A lysine projecting from one of the target's strands marks this site on an HxlR family transcriptional regulator from Amycolatopsis, and two loops of the starting nanobody converge on it. All structures here are computed, and each effect is judged from the predicted interface, with no laboratory measurement.

Target sequence: MPTPHTRAYGQFCGVARALELIGERWSLLIIRDLVLGAKRYDELQAGLPKIPPSILSARLNDLEATGVIRRRVRAELDAGLVYELTQYGSELDHIVLDLGLWGARSLNKPAADDVVTLDAAILSLYTTFRPESAEGVQITFEIRYDDRMTVHALVEDGAVKVGEGRFPGADLVVRTGHNAALLDLMSGQLTAAAAIRSGKLSIEGEVADLELFAQLFHVPAAPEPASGIAVH

Starting nanobody sequence: QVQLQESGGGLVQPGGSLRLSCAASGDTFRIYTMGWYRQSPGKQRELVATIDYNGTIDHVYSVKGRFTISRENAKNAWYLQMNSLKPEDTGVYYCHAKLGVLESSWGQGTQVTVSS

Backbone model:
């Protein structure tokens, strides 16, 4: 019963079919990390530190068998076998980003053993980016997560490109610890000044650019609780 | 959205060379991932090579050492230099530009035929 490539739910329904293809534990997180490009097995394992290797292998086999991902041999760098989304699988890109934004509204402070992986950090910036706030804006951000990980974001007139590593000459460098300060900043729950004063964020550059960051990368307010009745 | 136009295709003998060019029109070009894909008769479109904004390159293994991708941001252009061409390289070559995760644009395609 390990391969869900039949109608396992017994329902003639597109949502049920999607769950049969991508609904196993870990599968959407593997897809999330492949949204950013082809990856070796060890890169996928590094992006999911808590996945058991036998489970990772099983999920990759299932996703390949259903046509969501494929293997190919890569010529550059660490030449070898990589996994990537197929054309069919890449149609999930916007679904993954929308799911991430929806989920971000209910995130709380991280548990002590929670992690921010490189791919999750990169995708969080794509998920929260507001192109309408970036019209006419030219700015480069570098974000350092402790001493372990750095990403950068290039904002150019309504567009963004996010990548791994330092960016020499970045307009603003932001350092964050293991806390929710970036999320609170992006949601409007924390001002740039308060984030710096509390020590949860530190910057190299101008406070005004951290304020701009919060405008460019925004998490919308959670919907009001369903209380239903409008009063006229 | 970016509009893309390929050029440089044609007929060439095995062992020959071609250089494909892609010209982009539109606003921002510097931060795109640029690429070339190809489609052989009866097959799906496949990756040939990409070059990212920071110069990072990915090639399919079959073109290693024979094809070189490059970009020229000042001209909103990128190129595929194809050397040591083989009959199996025959197909329609498409330029591709991707911004972030969701936005991608394709050229119209240019025919490359490697035949004696």
């Amino acid at each position: 019963m390990p391969t869900p490539h039949t109608r396992a739910y017994g329902q003639f329904c597109g949502v049920a079919r999607a769950l049969e293809l991508i609904g196993e534990r870990w599968s959407l997180l593997i897809i999330r990390d492949l949204v950013l490009g082809a990856k070796r097995y060890d890169e996928l394992q590094a992006g999911l530190p808590k996945i058991p290797p036998s489970i990772l292998s099983a999920r990759l086999n299932d996703l390949e068998a259903t046509g969501v991902i494929r293997r190919r041999v890569r010529a550059e760098l660490d030449a070898g076998l990589v996994y990537e989304l197929t054309q069919y699988g890449s149609e999930l890109d916007h679904i993954v980003l929308d799911l991430g934004l929806w989920g971000a509204r209910s995130l709380n402070k991280p548990a002590a053993d929670d992690v921010v992986t490189l791919d999750a950090a990169i995708l969080s910036l794509y998920t929260t980016f507001r192109p309408e706030s970036a019209e006419g804006v030219q700015i480069t951000f570098e974000i350092r997560y402790d001493d372990r990980m750095t990403v950068h974001a290039l904002v150019e007139d309504g567009a963004v490109k996010v990548g791994e590593g330092r960016f020499p000459g970045a307009d603003l460098v932001v350092r964050t610890g293991h806390n929710a300060a970036l999320l609170d900043l992006m949601s409007g729950q924390l001002t740039a000044a308060a984030a710096i004063r509390s020590g949860k964020l530190s910057i190299e550059g101008e406070v005004a650019d951290l304020e701009l960051f919060a405008q460019l990368f925004h998490v919308p307010a959670a919907p009001e609780p369903a209380s239903g009745i409008a009063v006229h | 959205q970016v509009q893309l136009q390929e050029s440089g295709g044609g007929l060439v003998q095995p062992g020959g060379s071609l250089r494909l060019s892609c010209a982009a029109s539109g606003d921002t070009f510097r931060i795109y991932t640029m690429g070339w894909y190809r489609q052989s008769p009866g097959k799906q479109r496949e990756l040939v090579a990409t070059i990212d904004y920071n110069g990072t390159i990915d090639h399919v293994y079959s073109v290693k050492g024979r094809f070189t991708i490059s970009r020229e941001n000042a001209k909103n252009a990128w190129y595929l230099q194809m050397n040591s061409l083989k009959p199996e390289d025959t197909g329609v070559y498409y330029c591709h530009a991707k911004l972030g995760v969701l936005e991608s644009s394709w050229g119209q395609g240019t025919q490359v035929t490697v035949s004696s």

Numbering is sequential along each chain and follows no antibody scheme. The target's lysine, Lys161, meets the binder's Ile31 and Thr33 in CDR1 and Asp52 and Tyr53 in CDR2. Binder Asp58, His59 and Tyr61 lie along the target segment from Arg72 to Glu76, while Val101 and Leu102 of CDR3 rest against the target's helices. Each design is built on and compared with the baseline, the best design so far.

Assuming the binder acquires H59N/V101E, the complex is expected to be less stable. Binder His59 hydrogen-bonds to target Ala75 and Glu76, and binder Val101 sits among target Val35, Asp93, Leu97 and Tyr126. A glutamate probably suits this largely nonpolar patch and its aspartate poorly, but the variant cannot be placed reliably, and either replacement may be responsible.

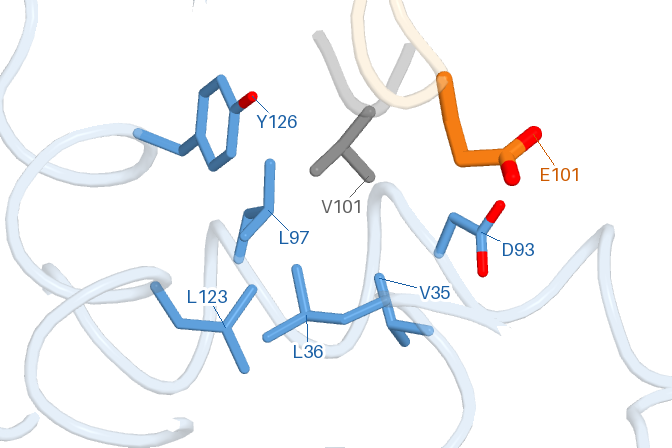
V101E overlaid on the baseline pose, with the old side chain gray, the new one orange, and target residues including Val35, Asp93, Leu97 and Tyr126 blue. The close-ups each come from a single predicted structure, whose polar contacts are dashed; the text counts only contacts that most of the models share.

The I57T variant shows far better predicted binding and becomes the baseline. Isoleucine only grazes target Glu76, whereas threonine hydrogen-bonds to it and makes a backbone hydrogen bond with target Arg74. Nearby, binder Asp58 gains a salt bridge to Arg74, and binder Tyr61 pairs its backbone with target Val73. A small hydroxyl-bearing side chain appears to settle the whole stretch against this polar segment.

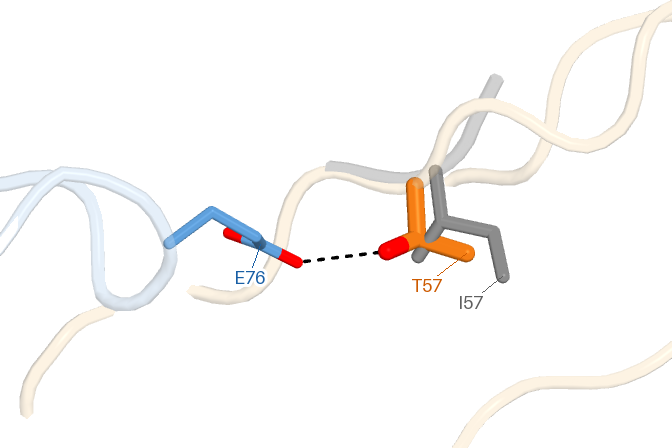
I57T beside target Glu76.

Predicted affinity for the Y53S/D58N variant falls steeply, and no dependable pose emerges. Serine removes the ring lying against target Leu154 and Lys161, while asparagine removes the charge that pairs with target Arg72 and Arg74. This design alone cannot separate the two losses.

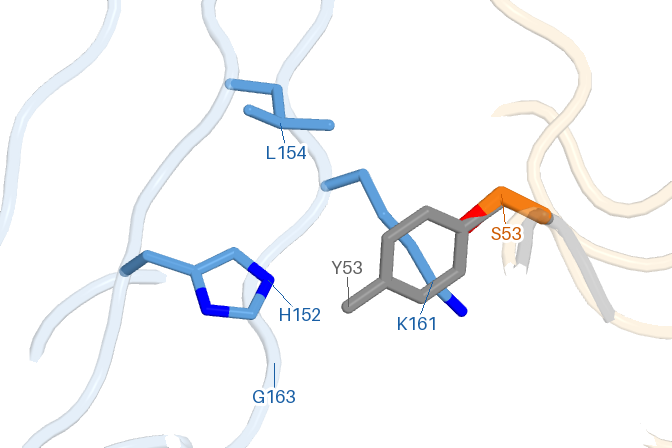
Y53S on the baseline pose, near target His152, Leu154 and Lys161.

Under T56L, modelled binding is worse. Both side chains merely brush target Arg74. Farther away, binder Arg30 loses its salt bridge to target Glu156, and binder Phe29 replaces Ile31 against target Leu154 and Glu156. The local contacts do not explain the decline.

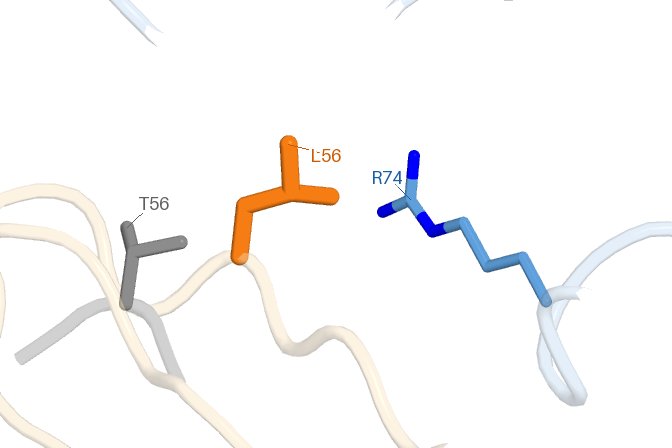
T56L beside target Arg74.

The computed effect of T57K/D58Y on binding is strongly negative. The baseline uses these positions for a hydrogen bond to target Glu76 and salt bridges to target Arg72 and Arg74. The variant's placement is uncertain, but removing an acid and adding a lysine near two arginines plausibly turns attraction into repulsion.

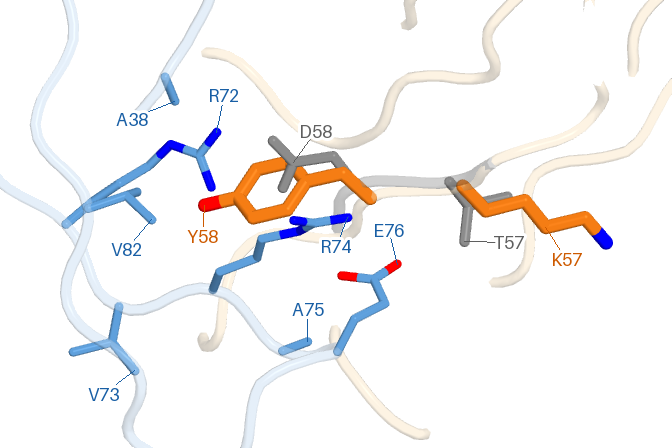
T57K/D58Y on the baseline pose, near target Arg72, Arg74 and Glu76.

With I31V/T57V, the complex is predicted to be less stable. Binder Val57 has threonine's shape and still touches target Glu76, but lacks the hydroxyl to bond with it. Binder Val31 makes only a backbone hydrogen bond to target Lys161, leaving much of isoleucine's packing to binder Phe29, and the binder's Thr33 and Asp52 lose their bonds to that lysine. Either replacement could contribute.

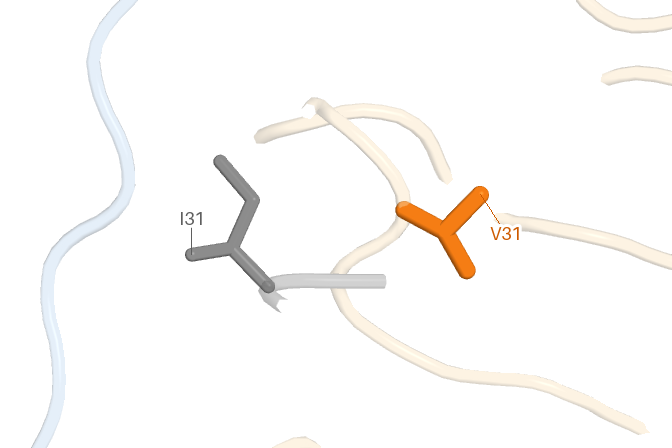
I31V, with the baseline binder overlaid on the new pose.

The Y53A variant shows essentially unchanged predicted binding, and the baseline stands. Alanine gives up a hydrogen bond to target His152 and packing against Leu154, and scarcely reaches Lys161. The ring thus seems dispensable, which points to D58N as the likelier cause of the loss in Y53S/D58N. CDR1 also rearranges much as it does under T56L, so that shift need not be costly.

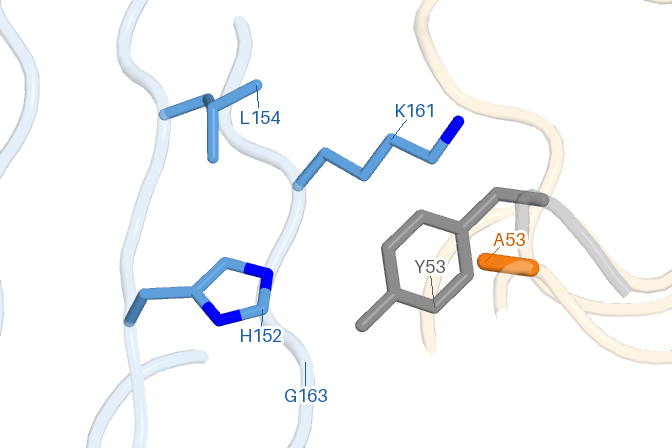
Y53A near target His152, Leu154 and Lys161.

Predicted affinity for the D52T/D58N variant drops sharply. Two binder acids are neutralized, one paired with target Lys161 and the other with target Arg72 and Arg74. Lost charge pairing is a reasonable inference, although the new contacts cannot be assigned with confidence.

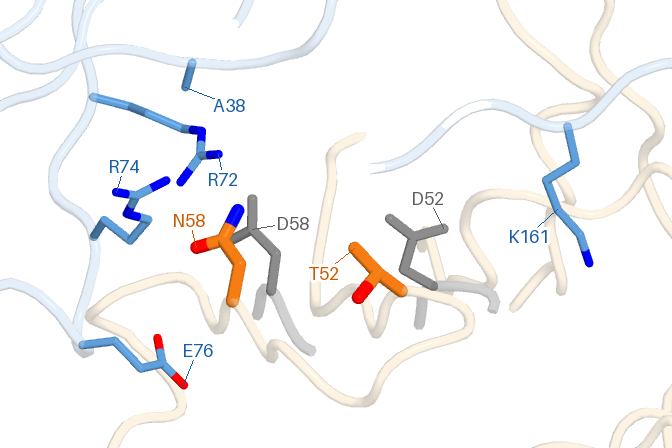
D52T/D58N with target Arg72, Arg74, Glu76 and Lys161.

Under Y32D/Y53D, computed binding is better, and both replacements enter the baseline. Binder Asp53 trades the tyrosine's contacts for a salt bridge to target Lys161. Binder Asp32 lightly touches target Tyr126 and Lys161, where its predecessor has no consistent partner, and Phe29 again takes over packing from Ile31 in CDR1. Negative charge near the lysine probably helps, though neither replacement is tested alone.

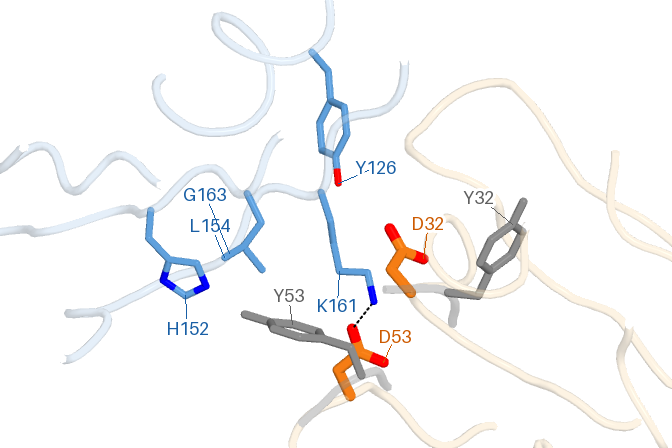
Y32D/Y53D with target Tyr126, His152, Leu154 and Lys161.

The predicted effect of D58K/V101M on binding is severely negative, leaving the pose unresolved. Lysine puts a positive charge where aspartate pairs with target Arg72 and Arg74. Methionine, longer than valine, may also crowd target Leu97, Leu123 and Tyr126.

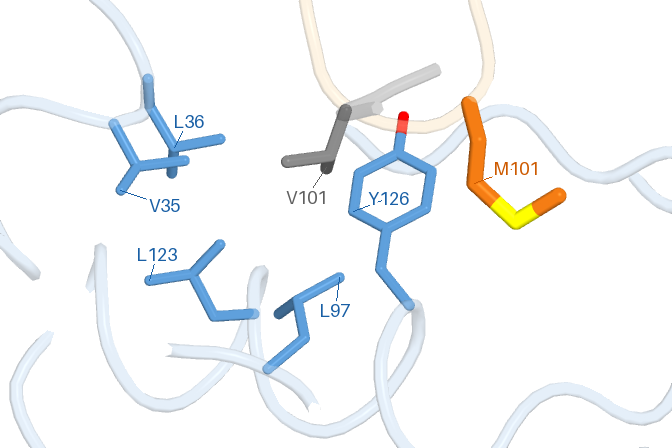
V101M among target Val35, Leu97, Leu123 and Tyr126.

If the binder takes on D58N/V101E, the complex is expected to be far less stable. The pair removes a charge facing the target's arginines and adds one where valine meets its leucines. Both changes look chemically unfavorable, though there is no trustworthy structure to show how.

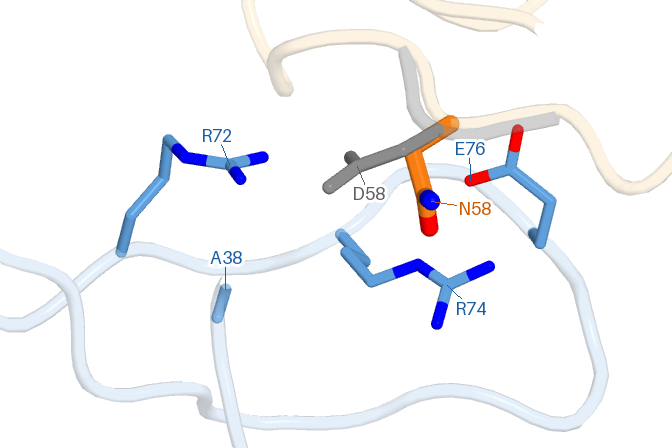
D58N on the baseline pose, near target Arg72, Arg74 and Glu76.

The F29M/G100N variant shows much poorer modelled binding. Binder Phe29 covers target Leu154, Glu156, Ala159, Val160 and Lys161, whereas methionine only skims Glu156 and Lys161. Binder Asn100, like the glycine it replaces, hardly meets target Tyr126, and binder Lys98 loses its hydrogen bond to the backbone of target Val35. Lost aromatic packing, a disturbed CDR3, or both may account for the result.

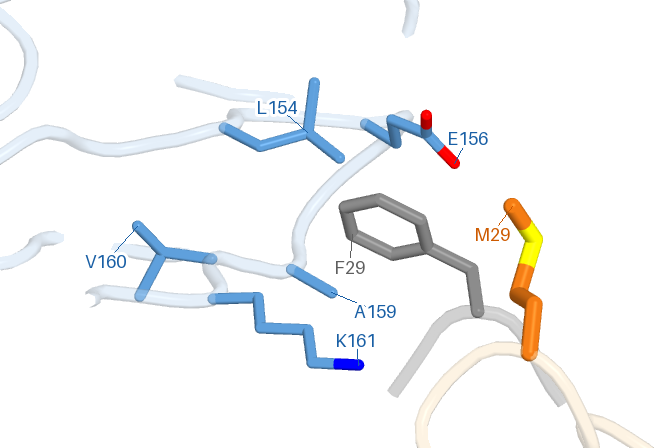
F29M against target Leu154, Glu156, Ala159, Val160 and Lys161.

Predicted affinity for the T57D/G100L variant goes down markedly. Aspartate would set a like charge beside target Glu76, threonine's hydrogen-bond partner, and leucine adds bulk at a flexible glycine near target Tyr126. Without a reliable pose, both explanations remain tentative.

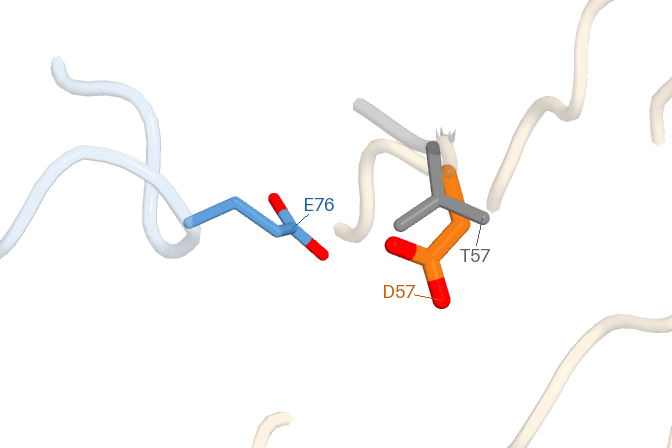
T57D beside target Glu76.

Under D32V/D52T, binding is predicted to be better, and the pair joins the baseline. Binder Val32 turns a glancing contact into packing against target Lys161, perhaps along the lysine's hydrocarbon stem. Binder Asp52 no longer has a steady target partner in the preceding baseline, and threonine gains none. With binder Asp53 holding the lysine, the other two acids may be unnecessary.

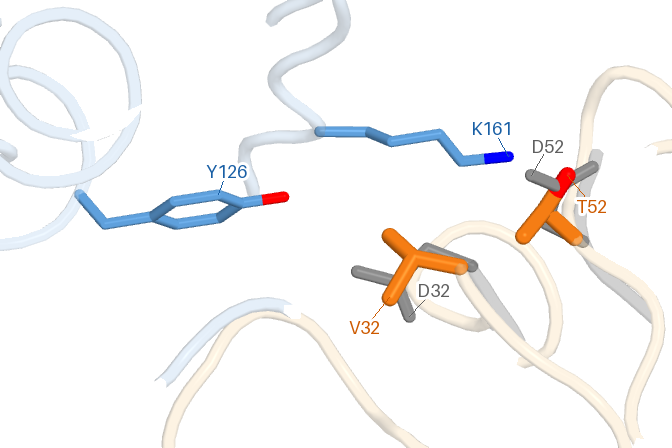
D32V/D52T with target Tyr126 and Lys161.

The expected effect of D58Y/L102Y on binding is strongly negative, and the variant has no clear placement. Tyrosine at 58 cannot form the salt bridges to target Arg72 and Arg74. At 102 it may be too bulky for leucine's seat against target Asp93, His94 and Leu97.

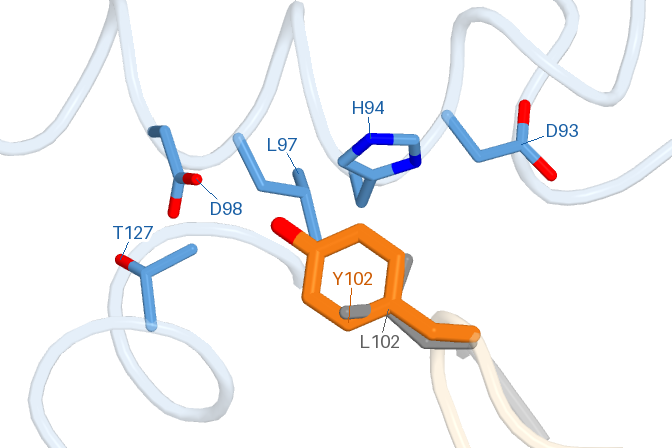
L102Y on the baseline pose, near target Asp93, His94 and Leu97.

The best design overall carries Y32V/D52T/Y53D/I57T relative to the start. It is predicted to bind far better than the starting nanobody, and its interface is modelled with confidence.

Final sequence: QVQLQESGGGLVQPGGSLRLSCAASGDTFRIVTMGWYRQSPGKQRELVATITDNGTTDHVYSVKGRFTISRENAKNAWYLQMNSLKPEDTGVYYCHAKLGVLESSWGQGTQVTVSS

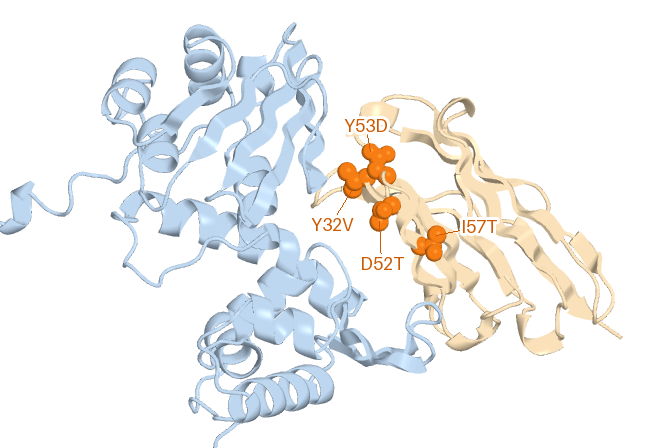
The final complex, with the target pale blue, the binder pale orange, and side chains that differ from the start shown as orange spheres.

The predictions favor a binder that matches three surfaces. Along the target's Arg72 to Glu76 segment, they favor threonine at binder position 57, the one improvement traced to a single replacement, and aspartate at 58 facing both arginines, supported by backbone pairing from binder His59 and Tyr61. Every design lacking Asp58 fares far worse, although each also carries a second replacement.

Around target Lys161, the preferred binder offers an acid at 53, a compact nonpolar side chain at 32 and an aromatic ring at 29 to cover the strands. Against the target's helices, it keeps aliphatic Val101 and Leu102, preceded by Gly100. On the evidence of paired replacements, the changes to avoid are a neutral or positive residue at 58, loss of the hydroxyl at 57 or the ring at 29, and added charge or bulk from 100 to 102.